# Shaping a nanobody against a PPOX class oxidoreductase

This site poses a problem of mixed chemistry: aromatic and aliphatic side chains lie among charged residues and backbone groups that can form hydrogen bonds. The target is a PPOX class F420-dependent oxidoreductase from Chloroflexota, and the binder is a nanobody. Every structure here is predicted, and every binding outcome is inferred from those models rather than measured.

Target sequence: MPLPLPEAARALLNKPAAHALVVTTNKDGSPHATLVWVEERDGAVTFNTATGRRKWFNMRRNPHILVSVQDPDAPRTYAVFEGDAVMSEEGANDQINRLSKKYTGRESYGGFNDRERRVSVRLDLSRITGMGPWIVK

Starting nanobody: QVQLVESGGALVQPGGSLRLSCAASGFTISNAVVRWYRQAPGKEREWVAGMAGFFPHRSYEDSVKGRFTISRDDARNTVYLQMNSLKPEDTAVYYCNVVRRGEYWGQGTQVTVSS

In silico complex, binder last:
Amino acid sequence: MPLPLPEAARALLNKPAAHALVVTTNKDGSPHATLVWVEERDGAVTFNTATGRRKWFNMRRNPHILVSVQDPDAPRTYAVFEGDAVMSEEGANDQINRLSKKYTGRESYGGFNDRERRVSVRLDLSRITGMGPWIVK
Amino acid sequence: QVQLVESGGALVQPGGSLRLSCAASGFTISNAVVRWYRQAPGKEREWVAGMAGFFPHRSYEDSVKGRFTISRDDARNTVYLQMNSLKPEDTAVYYCNVVRRGEYWGQGTQVTVSS
Repeated sequence: MPLPLPEAARALLNKPAAHALVVTTNKDGSPHATLVWVEERDGAVTFNTATGRRKWFNMRRNPHILVSVQDPDAPRTYAVFEGDAVMSEEGANDQINRLSKKYTGRESYGGFNDRERRVSVRLDLSRITGMGPWIVK
Repeated sequence: QVQLVESGGALVQPGGSLRLSCAASGFTISNAVVRWYRQAPGKEREWVAGMAGFFPHRSYEDSVKGRFTISRDDARNTVYLQMNSLKPEDTAVYYCNVVRRGEYWGQGTQVTVSS
């Protein structure tokens, strides 16, 4: 069963300018890191990507990922969420619209196109590391 | 306390340009979501442009895309809106908006585009 998300971690994820980096694994085992817009949804770490992106292929092959989130109000404080990515296209357009509003103010995401489909990613949390109140002793 | 002060609004002819400024005090804008809104007489306030802290992406409302540019100067703790190729329908009060630990608004600056 996935670990529950601590309240302090939920608060971090819901900060307007939360700085998130997703680390996935390339076919050759090397790491791939990209910035993402992030939110807490239904007690889980979630973010959005699209079909055909490097991280999408990487997560299809190996769903074990890290999502690193730095506290924008306390830069020495950060959480690293580790677990398995669960990808779904269902609700993904609604999610990227919410993230667009959160991070830019734009109600509708401006990057929709016919060559790719949006993908919502939920993290089945197995471990939290880093520094801050989300670390359980 | 967070304070936002807009300036640069003026009367200009169609096709003209203006640069709006929003000076912030009480916090550092580099860690915030910064936006521009506008409100024409008798209309609802509408979103114009936005950017978030460390992210390089800048977003624009469709009718201003290619004409307006949001930017910021971290050393001056100031957000800008460069407005080119102005049209009469751009006439509005322009508001700076900042979201960090709360949501804050400036007082607005009037832009009037008229021949």

Numbering runs sequentially along each chain, not by an antibody scheme. Each mutant is made from, and compared with, the working design, meaning the best nanobody so far.

## Mutant 1: A to D at position 52

Q: What does a carboxylate do at this CDR2 position?

A: With A to D at position 52, computed binding goes up. Alanine only rests against target Y103. Aspartate keeps that contact and hydrogen bonds to target H19 and W37, whose ring nitrogens likely suit its oxygens. Binder R35 also gains a hydrogen bond to the target K102 backbone, while binder F55 leaves target Y103. The swap is kept.

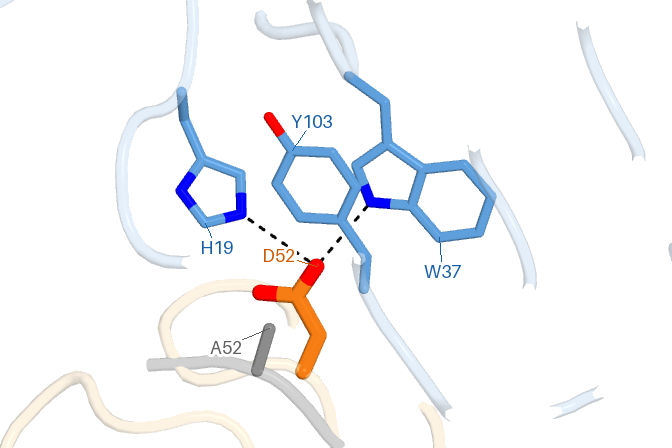
A to D at position 52 beside target H19, W37 and Y103, with the old side chain gray, the new one orange and target residues blue. In every panel, a dashed line is a polar contact in that particular model; only those that persist from model to model count as bonds in the text.

## Mutant 2: F to R at position 55

Q: Can arginine replace an aromatic ring in CDR2?

A: F to R at position 55 sends computed binding sharply down. Phenylalanine lies against target H19, L35, V36 and W37, whereas the mutant has no reliable predicted placement. This largely nonpolar patch probably prefers a ring to a flexible, charged chain. F55 stays.

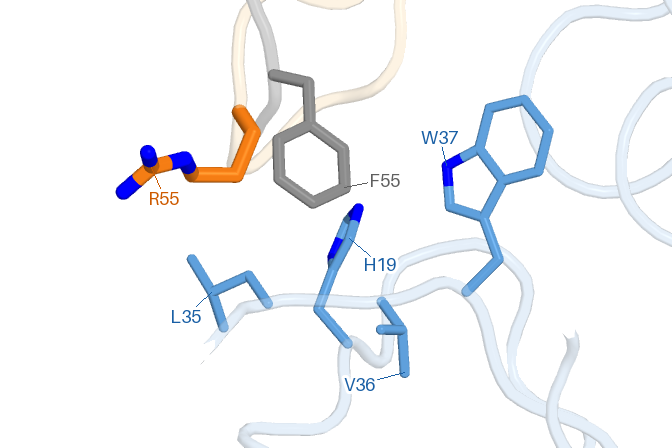
F to R at position 55, with target H19, L35, V36 and W37.

## Mutant 3: G to T at position 50, F to R at position 55

Q: What if that arginine comes with a second CDR2 swap?

A: With G to T at position 50 and F to R at position 55, computed binding again goes far down. The original glycine only grazes target T104, and the new complex is too uncertain to interpret. The arginine swap does similar damage alone, so threonine's effect is unknown. Neither is kept.

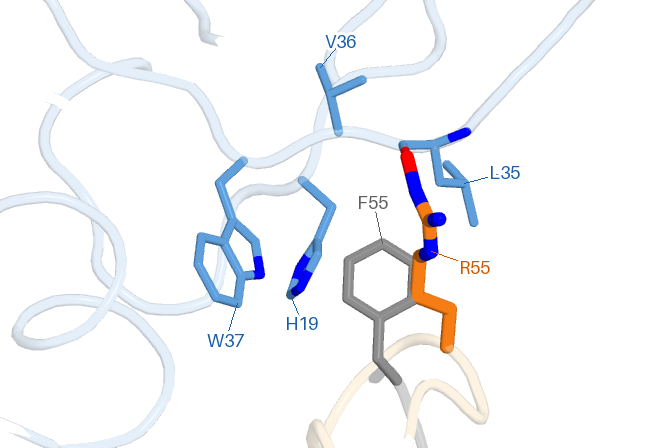
F to R at position 55, one of the two swaps, near target H19, L35, V36 and W37.

## Mutant 4: F to L at position 54, R to S at position 101

Q: How do smaller side chains fare in CDR2 and CDR3?

A: F to L at position 54 and R to S at position 101 together bring computed binding up. Leucine keeps the ring's contact with target H19 but drops L35. Serine gives up arginine's salt bridge to target D73 and merely brushes it. These losses do not explain the gain, and neither swap can be credited alone. Both enter the working design.

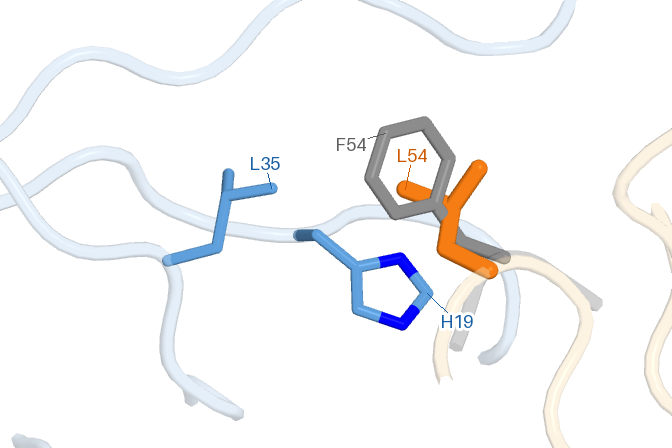
F to L at position 54, with target H19 and L35.

## Mutant 5: R to Y at position 35

Q: Can tyrosine stand in for this CDR1 arginine?

A: After R to Y at position 35, computed binding goes down steeply. Arginine hydrogen bonds to the backbone of target K101 and K102 and touches T104 and G105. The tyrosine mutant cannot be placed with confidence. A rigid phenol probably cannot match arginine's reach and multiple donors, and R35 remains.

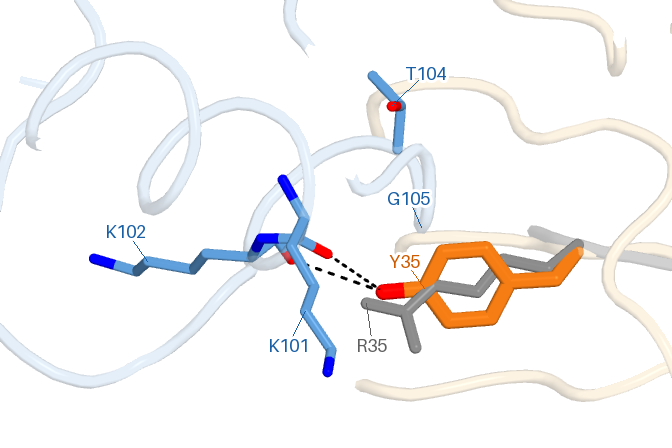
R to Y at position 35, with target K101, K102, T104 and G105.

## Mutant 6: H to F at position 57

Q: What follows from a less polar ring in CDR2?

A: H to F at position 57 leaves computed binding about level. Histidine skims target W37, while phenylalanine settles against both W37 and T104. The added contact brings no clear benefit, so the swap is set aside.

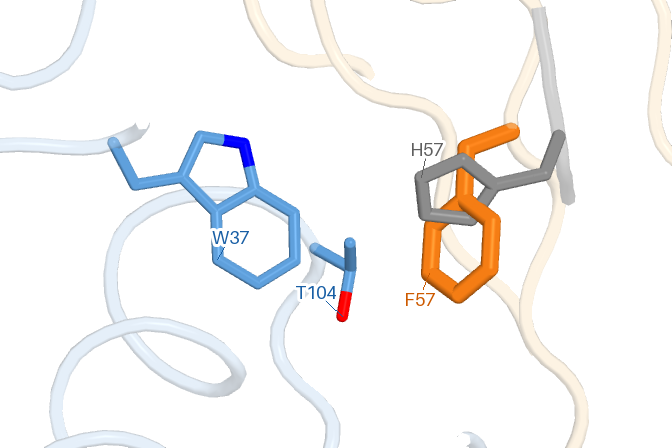
H to F at position 57, with target W37 and T104.

## Mutant 7: S to N at position 101

Q: Does an amide in place of this CDR3 hydroxyl matter?

A: Computed binding holds steady with S to N at position 101. Serine only brushes target D73, and asparagine does the same to K15 and D73. Binder W47 loses its packing against target T104. Serine is retained.

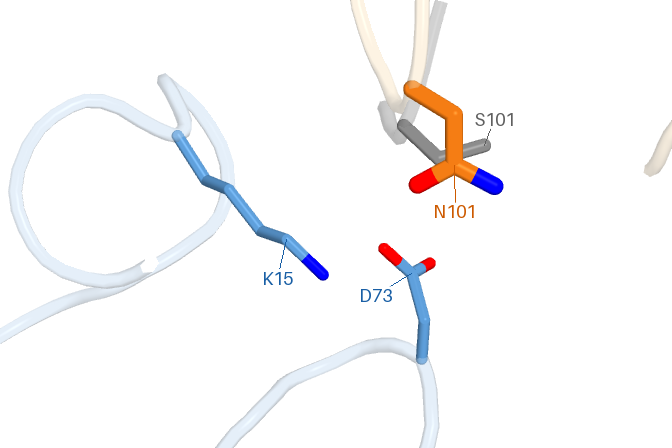
S to N at position 101, with target K15 and D73.

## Mutant 8: G to H at position 50

Q: What happens when this glycine gains a ring?

A: G to H at position 50 takes computed binding down. Histidine presses on target T104, which glycine scarcely reaches. However, binder V33 loses target Y103, and binder D52 loses its packing with target H19 and its hydrogen bond to W37. The added side chain seems to disturb neighboring contacts and is discarded.

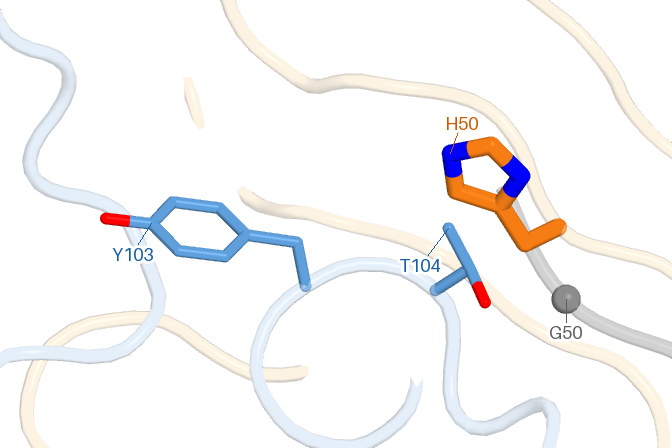
G to H at position 50, with target Y103 and T104.

## Mutant 9: G to N at position 50

Q: How does asparagine behave in the same place?

A: Computed binding goes far down with G to N at position 50, and no dependable complex is predicted. Asparagine is smaller than histidine yet fares worse, so size alone is not the explanation. Glycine, which stays, may provide both clearance near target T104 and a backbone shape that other residues disfavor.

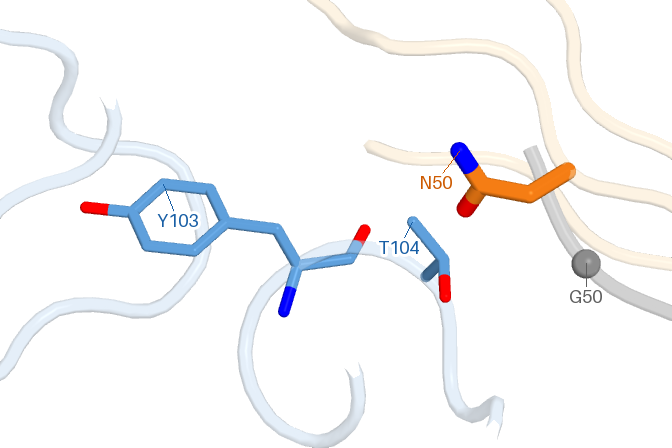
G to N at position 50, with target Y103 and T104.

## Mutant 10: L to V at position 54, S to N at position 101

Q: What do two conservative swaps do together?

A: With L to V at position 54 and S to N at position 101, computed binding is essentially unchanged. Valine touches target H19 as leucine does, and asparagine sits more closely against target D73 than serine. Both positions appear to tolerate some variation, but neither swap is adopted.

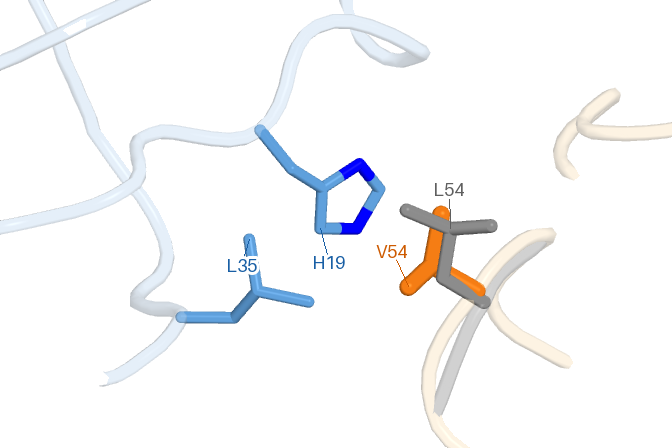
L to V at position 54, with target H19 and L35.

## Mutant 11: D to E at position 52

Q: What if the acid grows by one carbon?

A: D to E at position 52 drives computed binding far down. Glutamate still hydrogen bonds to target H19 and W37, but its packing shifts from H19 and Y103 to W37. Binder F55 loses target V36 and W37, and binder S59 loses target R106. The longer acid likely keeps its bonds at the expense of the surrounding fit. Aspartate stays.

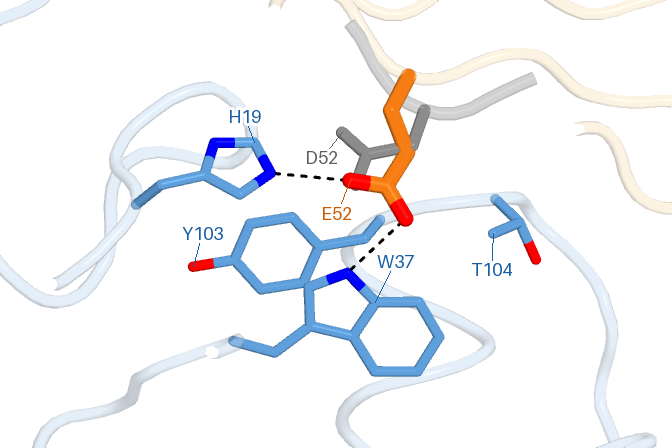
D to E at position 52, with target H19, W37, Y103 and T104.

## Mutant 12: R to K at position 100

Q: Are the two basic side chains interchangeable here in CDR3?

A: R to K at position 100 hardly moves computed binding. Arginine forms a salt bridge with target D73 and a hydrogen bond to the P72 backbone, while lysine only skims target P16, P72 and D73. Those bonds may be worth little because water competes for them. The working design keeps arginine.

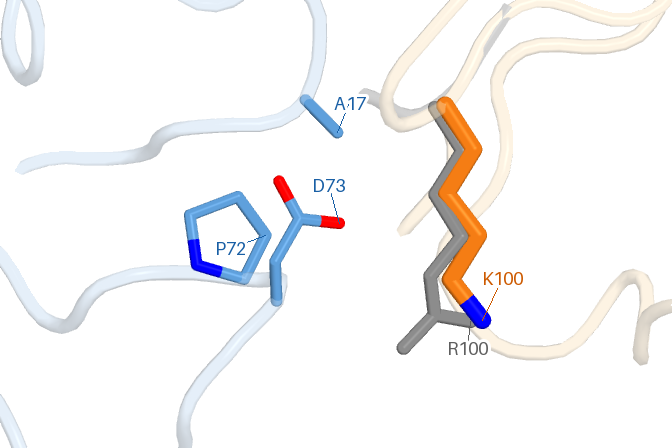
R to K at position 100, with target A17, P72 and D73.

## Mutant 13: V to A at position 99

Q: What comes of trimming this CDR3 side chain?

A: Computed binding goes up with V to A at position 99. Both residues touch target P16, but binder R100 now makes a backbone-to-backbone hydrogen bond with target A17, and binder S101 meets target K15 and hydrogen bonds to D73. Binder R35 loses its links to target K101 and G105. Alanine probably lets the loop settle closer, and it is carried forward.

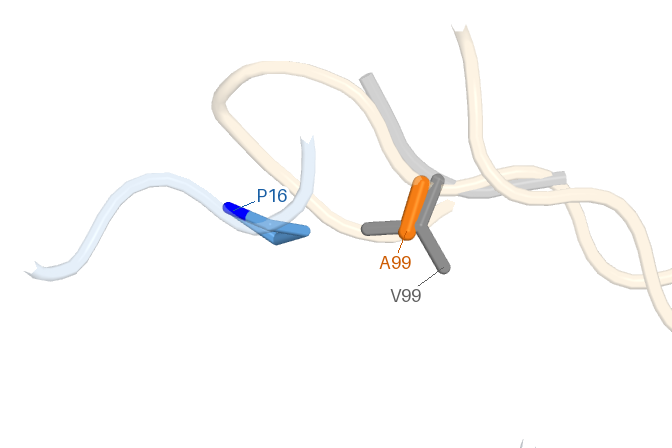
V to A at position 99, with target P16.

## Mutant 14: R to G at position 35, D to N at position 52

Q: What happens when two charged residues become neutral?

A: R to G at position 35 with D to N at position 52 sends computed binding steeply down, leaving no trustworthy model of the complex. Glycine cannot make arginine's bond to the target K102 backbone, and asparagine may suit target H19 and W37 less well than aspartate. Their effects cannot be separated, and both are dropped.

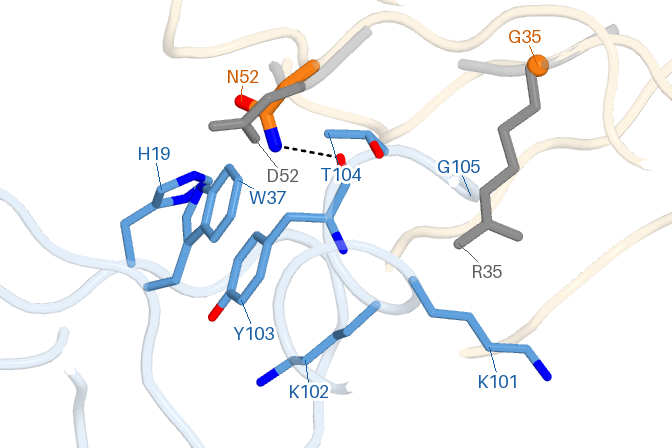
R to G at position 35 and D to N at position 52, with target H19, W37 and K101 through G105.

## Mutant 15: V to I at position 33

Q: Does one more carbon matter in CDR1?

A: V to I at position 33 moves computed binding up. Valine contacts target Y103, while isoleucine also reaches P16 and A17. It plausibly fills a nonpolar gap between these two stretches of the target, and it joins the working design.

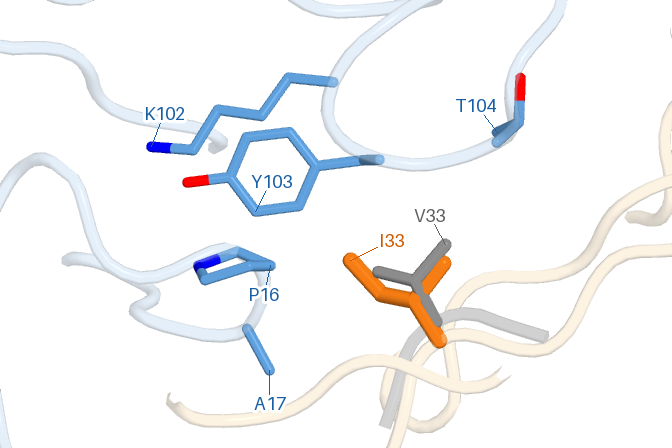
V to I at position 33, with target P16, A17, K102, Y103 and T104.

## Mutant 16: A to F at position 99

Q: How does an aromatic ring fare against the target's proline?

A: With A to F at position 99, computed binding goes down heavily. The ring touches target P16 as alanine does, but binder I33, R35 and L54 lose contact with target A17, T104 and L35, respectively. New contacts from binder F55 and Y60 do not compensate. The bulk probably shifts the nanobody, and alanine stays.

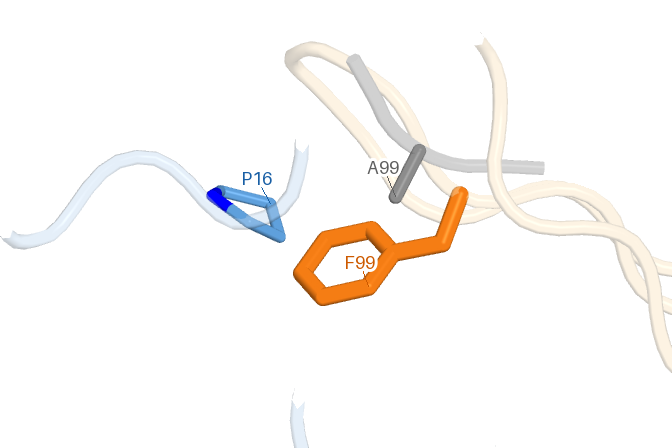
A to F at position 99, with target P16.

## What this target wants from a binder

The best design overall is mutant 15, with computed binding far above that of the starting nanobody. Its new residues are I33, D52, L54, A99 and S101.

Final nanobody: QVQLVESGGALVQPGGSLRLSCAASGFTISNAIVRWYRQAPGKEREWVAGMDGLFPHRSYEDSVKGRFTISRDDARNTVYLQMNSLKPEDTAVYYCNVARSGEYWGQGTQVTVSS

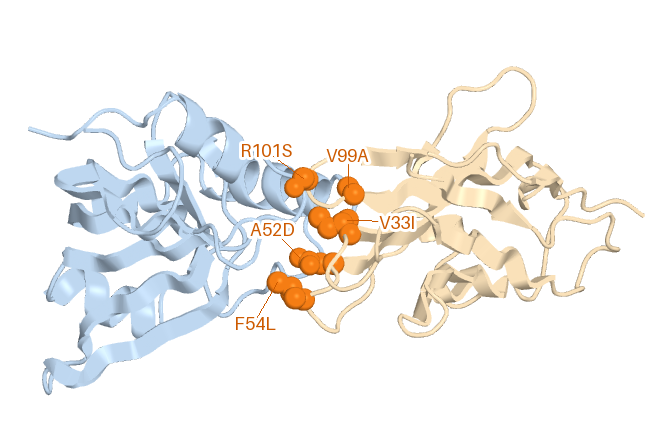
The whole final complex, with the target pale blue, the binder pale orange and side chains that differ from the start as orange spheres.

The predictions favor a short acid at binder position 52 for target H19 and W37, phenylalanine at 55 against target L35 and W37, and arginine at 35 for the target K102 backbone. They also favor isoleucine at 33, spanning target P16, A17 and Y103, with a small alanine at 99 and glycine at 50. Framework residues W47 and D62 contact target R106 in the model, though no swap tests them.

Binder positions 54, 57, 100 and 101 appear more forgiving of the modest swaps tried. The models argue against histidine or asparagine at 50, a longer acid at 52, arginine at 55, tyrosine at 35 and a bulky ring at 99. They favor side chains that fit their own patch without displacing their neighbors' contacts.